The starting design was a 66-residue helical minibinder set against a surface made mostly of loops on its target, bacteriophage lambda head decoration protein D from Hyphomicrobiales.

Target sequence, possibly one domain of the protein: MVALTTPRIPPEKAGATSTAPVAAGVLIHGGAITVMEAGLAVPGKTAAGLIVLGIADATADNSGGANGALSVTTRRGTFAFQTLATDAVLPADIGKPCFLVDDQTVARTSAGNTRSEAGTVIDVDAQGVWVRLGF

Starting binder: DEEREFWREAARMFQRFMREAERRGQSDDDAGEVYGRWVARRAAQDPRFRAFLHRNFRVDDAELDQ

The predicted pose of the binder on its target:
Amino acid sequence: MVALTTPRIPPEKAGATSTAPVAAGVLIHGGAITVMEAGLAVPGKTAAGLIVLGIADATADNSGGANGALSVTTRRGTFAFQTLATDAVLPADIGKPCFLVDDQTVARTSAGNTRSEAGTVIDVDAQGVWVRLGF
Amino acid sequence: DEEREFWREAARMFQRFMREAERRGQSDDDAGEVYGRWVARRAAQDPRFRAFLHRNFRVDDAELDQ
Repeated sequence: MVALTTPRIPPEKAGATSTAPVAAGVLIHGGAITVMEAGLAVPGKTAAGLIVLGIADATADNSGGANGALSVTTRRGTFAFQTLATDAVLPADIGKPCFLVDDQTVARTSAGNTRSEAGTVIDVDAQGVWVRLGF
Repeated sequence: DEEREFWREAARMFQRFMREAERRGQSDDDAGEVYGRWVARRAAQDPRFRAFLHRNFRVDDAELDQ
């Protein structure tokens, strides 16, 4: 491929969605924090090196399938999640990163780099911890 | 009231552990670990504090009982 020699209007994507192949044997519930692990989508969990994609737009059930047998559509955005009592995201953490525990829970620290970054803390209220997920 | 006092206590202790970690040149992860141990001990000592945790946070009872 060569550099452009004339202008183009590149395709533009509206909104904050993406689609990823689901790992073999995995069920991702609608609304779950969904991550990329080694090129395949799985539910959020405690592990290093995960990239948060967003929440799953609908349940993606690959529990009986091979890698990539179906895909999940995810949405980035700011959503409310639970936080761990023993490593809680508190109002003082607004504006700071928080870390992924599972598919609905974030924590204040990386727990010694055992957790991946979930997103930015936007607010903390009665509904939970509001996190701008991912990128 | 009791709910507000527990929130204030948790916030004060977290800030205390953050300041202590900074003074020692330690990371935020170190402060978080100390805070977690304090939360577990405080919950073991006071069932009202434990109930407060269950109302406001995700609680792993096995973790608190360690």

The binder's loop residue R58 paired its backbone with target T83 and A85, hydrogen-bonded to Q82 and T105, and formed a salt bridge with D102. Nearby, binder L53 and F57 rested against target A85, while binder Y35 and E63 met target T86. Binder F14, M18 and D28 gathered around target R108, and binder D29 hydrogen-bonded to the target loop at S110 and G112.

All structures and binding changes were computed, not measured, with outcomes reflecting how a structure predictor rated each variant's interface.

## D29N and R58L

Together, D29N and R58L were predicted to diminish binding sharply. The variant could not be placed reliably, so its contacts were unknown. Leucine could not reproduce arginine's salt bridge to target D102, and asparagine removed a charge suited to the backbone amides around target S110 and G112. Either substitution may have been responsible.

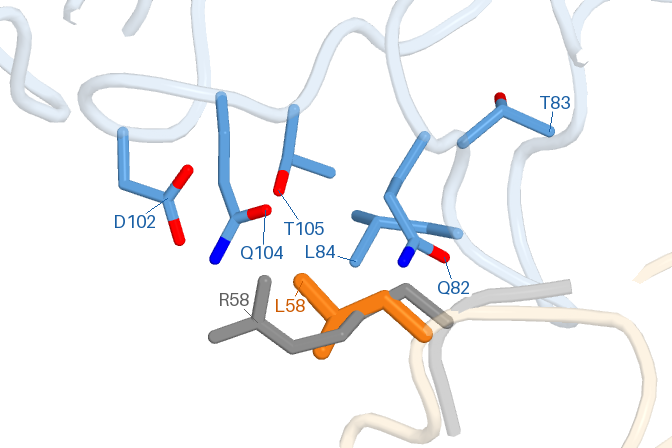
R58L with target Q82, T83, L84, D102, Q104 and T105, showing the old side chain in gray, the new in orange and the target residues in blue. Dashes in these pictures mark polar contacts in a single prediction; the text follows the consensus of the predictions, so the two can differ.

## E63A

E63A left predicted binding about the same. Glutamate had hydrogen-bonded to and rested against target T86, whereas alanine made no lasting contact, suggesting that this interaction contributed little.

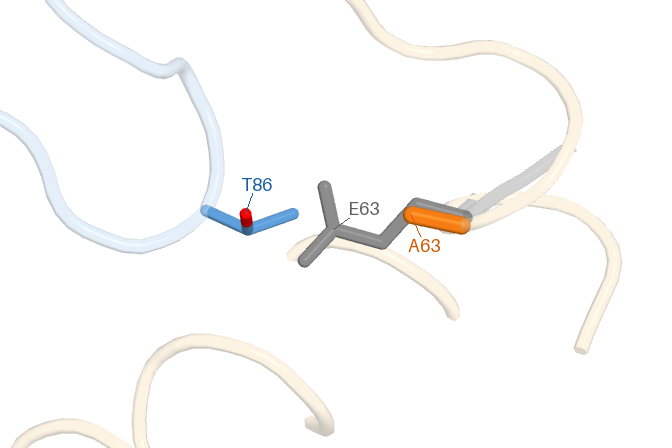
E63A beside target T86.

## V59L

The V59L variant was predicted to bind worse. Valine, in the binder's loop, had only grazed target A85, and no dependable pose emerged with leucine. So light a contact did not explain the loss.

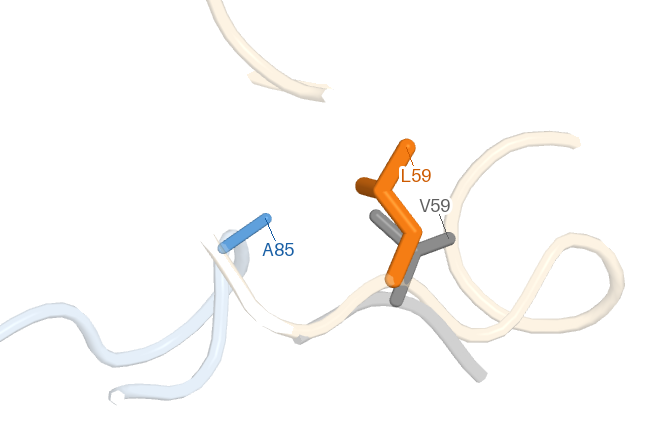
V59L beside target A85.

## F14D and F57I

Combining F14D with F57I brought a large predicted loss and left the binder's placement uncertain. Binder F14 had lain against target L90 and R108, and binder F57 against target T83, A85 and A88. Trading these rings for a short acid and a branched aliphatic group probably weakened packing, though their effects could not be separated.

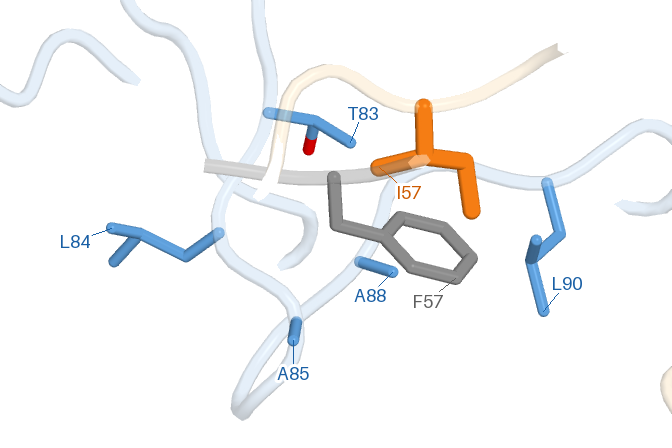
F57I with target T83, L84, A85, A88 and L90.

## L53A and F57Y

With L53A and F57Y, the binder was predicted to bind far worse, and it had no reliable pose. Both original residues had touched target A85. Alanine may have left a gap there, or tyrosine's hydroxyl may have fitted poorly into a snug patch.

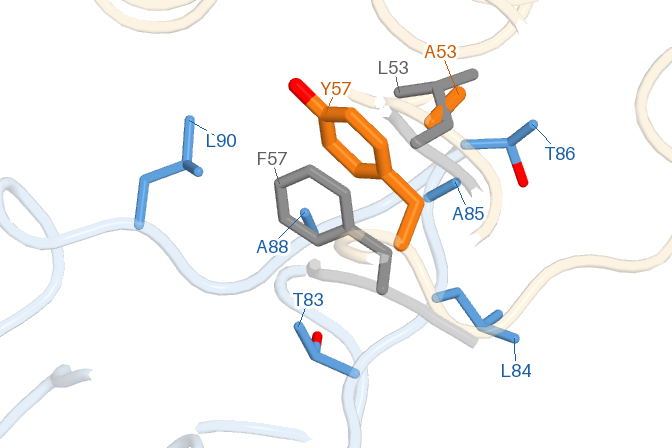
L53A and F57Y laid onto the earlier design's pose, with target T83, L84, A85, T86, A88 and L90.

## V39Y

V39Y was predicted to diminish binding greatly. Valine, on the binder's second helix, had brushed target A85 and T86. There may have been no room for an aromatic ring, but no trustworthy pose was available to show this.

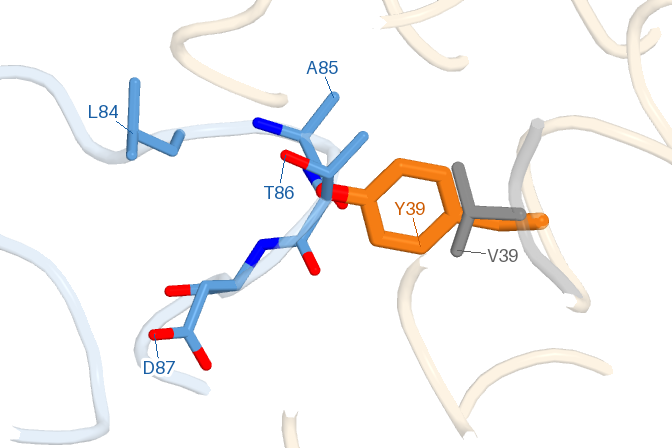
V39Y laid onto the earlier design's pose, with target L84, A85, T86 and D87.

## F14R

F14R was predicted to boost binding greatly, and this variant replaced the starting design as the running best. From the first helix, arginine kept phenylalanine's packing against target L90 and R108 while adding a salt bridge to D93 and a hydrogen bond to the A88 backbone. Binder D29 also settled against target S110 and G112. A long side chain with a polar tip apparently suited this site, despite the like charge of target R108 nearby.

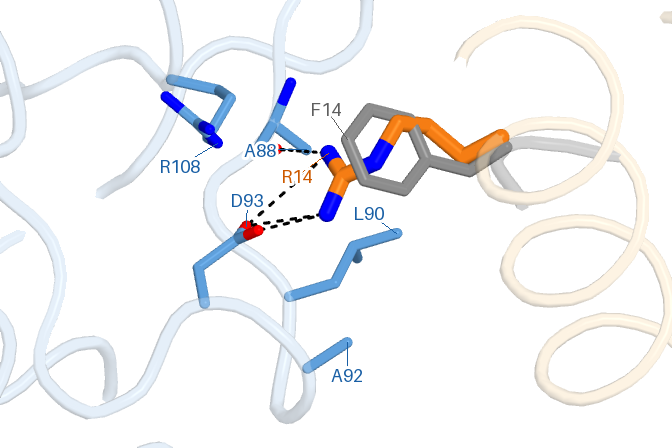
F14R with target A88, L90, A92, D93 and R108.

## R14D

R14D gave a large predicted loss against the new running best. Aspartate still touched target L90 and formed a salt bridge with R108, but gave up the links to A88 and D93. Binder D28 switched its salt bridge from target R108 to K96, and binder D29 lost its hydrogen bonds to target S110. The short acid seemed both to lack reach and to unsettle its neighbours.

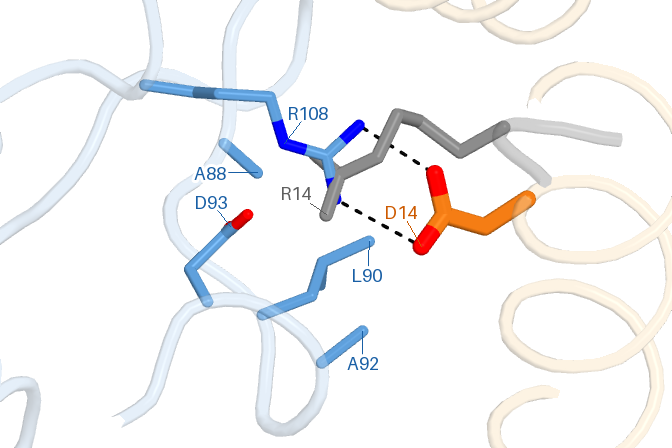
R14D with target A88, L90, A92, D93 and R108.

## A10S and D29E

The variant carrying A10S and D29E was predicted to bind far worse. Position 10 only skimmed target L90 with either residue, and glutamate kept aspartate's hydrogen bonds to target S110, A111 and G112. Elsewhere, target T86 lost its packing with binder Y35 and its backbone hydrogen bond with binder G36. The longer acid may have shifted the binder, although an effect of serine could not be excluded.

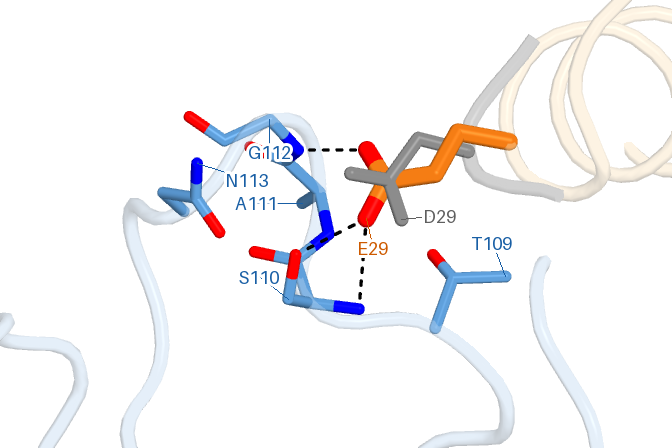
D29E with target T109, S110, A111, G112 and N113.

## G36N

G36N produced a large predicted loss, with no settled pose. Glycine, in the second helix, had made a backbone-to-backbone hydrogen bond with target T86. Such a close approach probably left little space for a side chain.

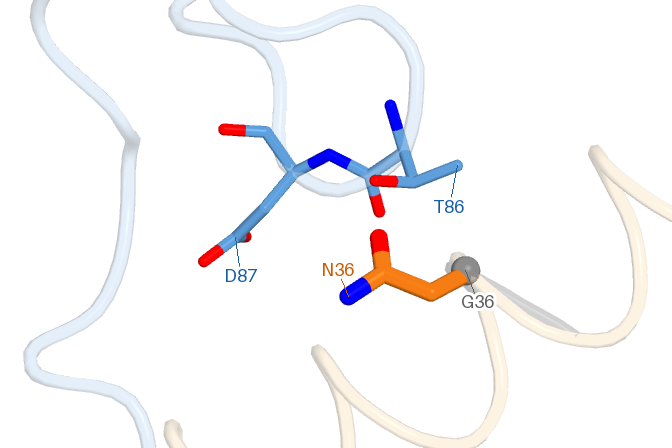
G36N laid onto the earlier design's pose, with target T86 and D87.

## W7A and F57M

Pairing W7A with F57M was predicted to diminish binding. Alanine lost tryptophan's faint contact with target L90, and methionine stayed against target T83, A85 and A88 but no longer reached L90. Binder D29 also loosened its hold on target S110 and G112. Reduced cover of target L90 was a plausible cause, and both substitutions shared in it.

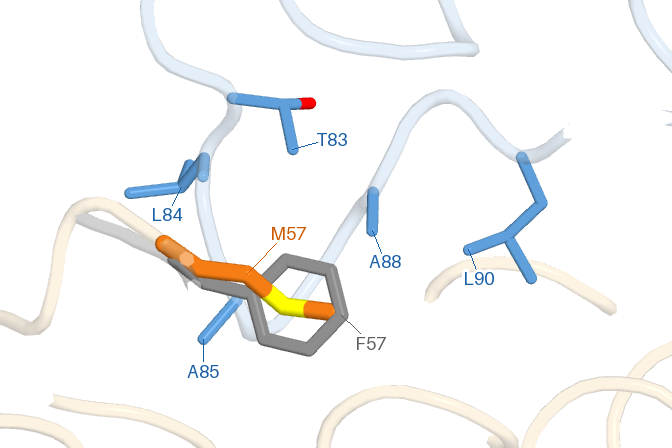
F57M with target T83, L84, A85, A88 and L90.

## M18D and D28K

M18D and D28K together yielded a predicted gain and joined F14R in the running best. Methionine had only grazed target K96 and R108, whereas the new D18 took over the salt bridge to R108 from binder position 28. Lysine there lay against target R108 despite their like charges, and binder Y35 lost its packing with target T86. The first helix may have been a better place for the acid, but neither substitution was tested alone.

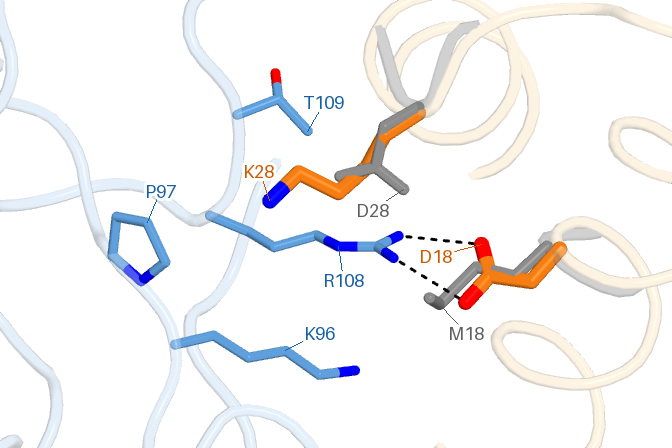
M18D and D28K with target K96, P97, R108 and T109.

## K28W and E63H

With K28W and E63H, the binder was predicted to bind worse than the updated running best. Tryptophan spread over target K96, R108 and T109 and hydrogen-bonded to the R108 backbone, while binder D29's packing moved from target A111 and G112 to T109. Histidine still touched target T86 but lost the hydrogen bond. The earlier tolerance of E63A pointed toward tryptophan's bulk as the cause, without establishing it.

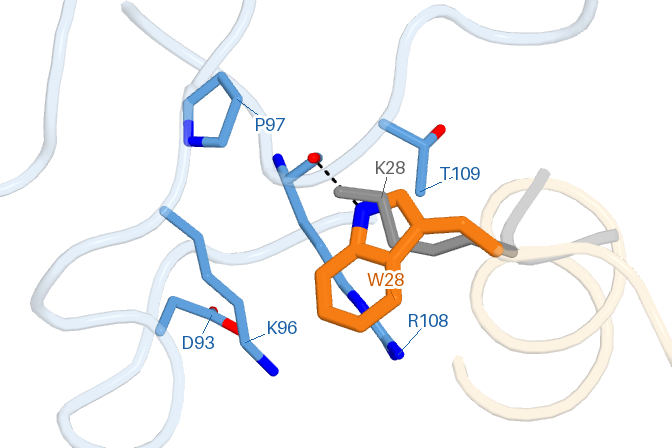
K28W with target D93, K96, P97, R108 and T109.

## D29H and R58N

D29H with R58N led to a large predicted loss, and the complex could not be modelled with confidence. Asparagine lacked the length and charge to bridge to target D102, and histidine was probably a poor replacement for aspartate at target S110 and G112. As before, these positions changed together, so their contributions remained unresolved.

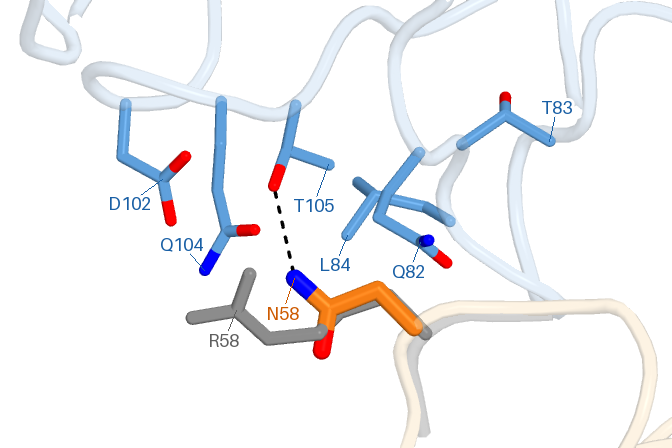
R58N with target Q82, T83, L84, D102, Q104 and T105.

## K28H

K28H made no appreciable difference to predicted binding and was not kept. Histidine rested against target R108 and T109 without lysine's close like charge, while binder D29 lost its packing with target G112. A full positive charge at position 28 appeared unnecessary.

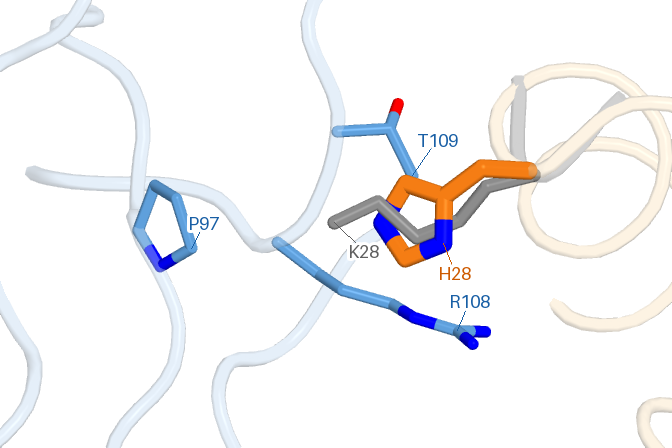
K28H with target P97, R108 and T109.

## K28N

After K28N, predicted binding was essentially unchanged, so lysine stayed. Asparagine replaced packing against target R108 with hydrogen bonds to its side chain and backbone. Binder R14 lost its hydrogen bond to target A88 and approached A92 and K96, while binder D29's packing shifted to target T109. These gains and losses may have cancelled out.

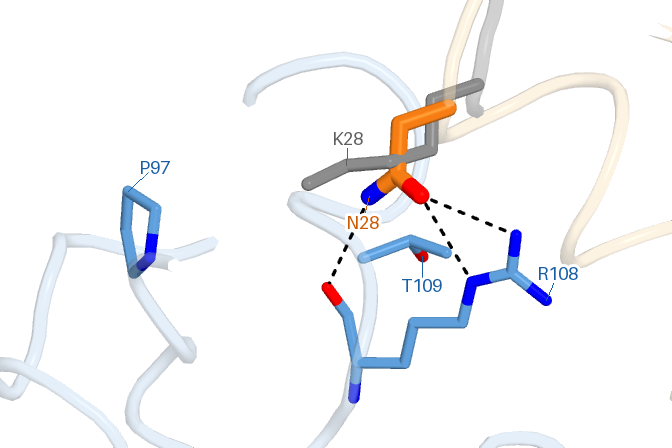
K28N with target P97, R108 and T109.

## R14Q

The R14Q variant was predicted to bind about as well as the running best, which kept arginine. Glutamine preserved the hydrogen bond to target A88 and the packing against L90 and R108, shedding both the D93 salt bridge and the like charge near R108. Binder Y35 also regained contact with target T86. Reach and hydrogen bonding therefore seemed to matter more than positive charge at position 14.

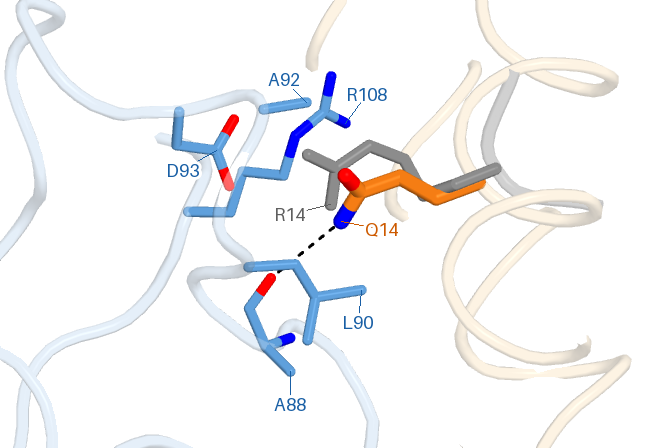
R14Q with target A88, L90, A92, D93 and R108.

## The overall best and what the predictions favored

The overall best carried F14R, M18D and D28K and was predicted to bind far better than the starting design, with a confidently modelled interface.

Final binder: DEEREFWREAARMRQRFDREAERRGQSKDDAGEVYGRWVARRAAQDPRFRAFLHRNFRVDDAELDQ

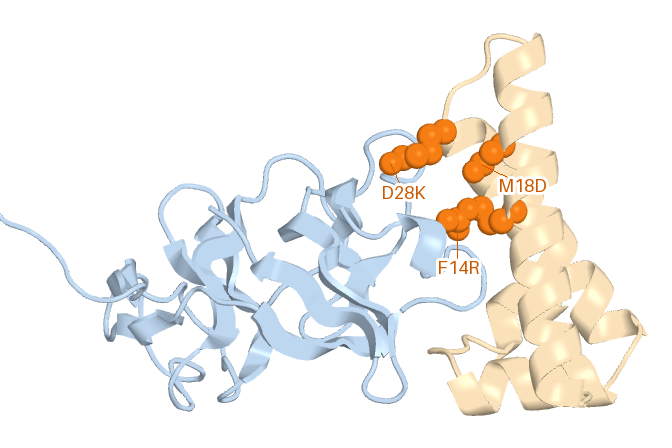
The whole final complex, with the target in pale blue, the binder in pale orange and the side chains changed by F14R, M18D and D28K as orange spheres.

The predictions most clearly favored a long polar side chain at binder position 14, either arginine or glutamine, able to lie along target L90 and reach the A88 backbone. They also favored an acid at binder position 18 facing target R108, accompanied by lysine, histidine or asparagine at position 28.

The rest of the favored interface rested on binder D29, a short acid at the target's S110 to G112 loop, on hydrophobic L53 and F57 over target A85, and on binder R58 reaching target D102. Support for these came only from paired substitutions, while binder E63 appeared dispensable.

The single substitutions to avoid in the binder were aspartate at position 14 and the larger side chains tried at G36, V39 and V59, where the modelled surface around target A85 and T86 seemed to leave little spare room.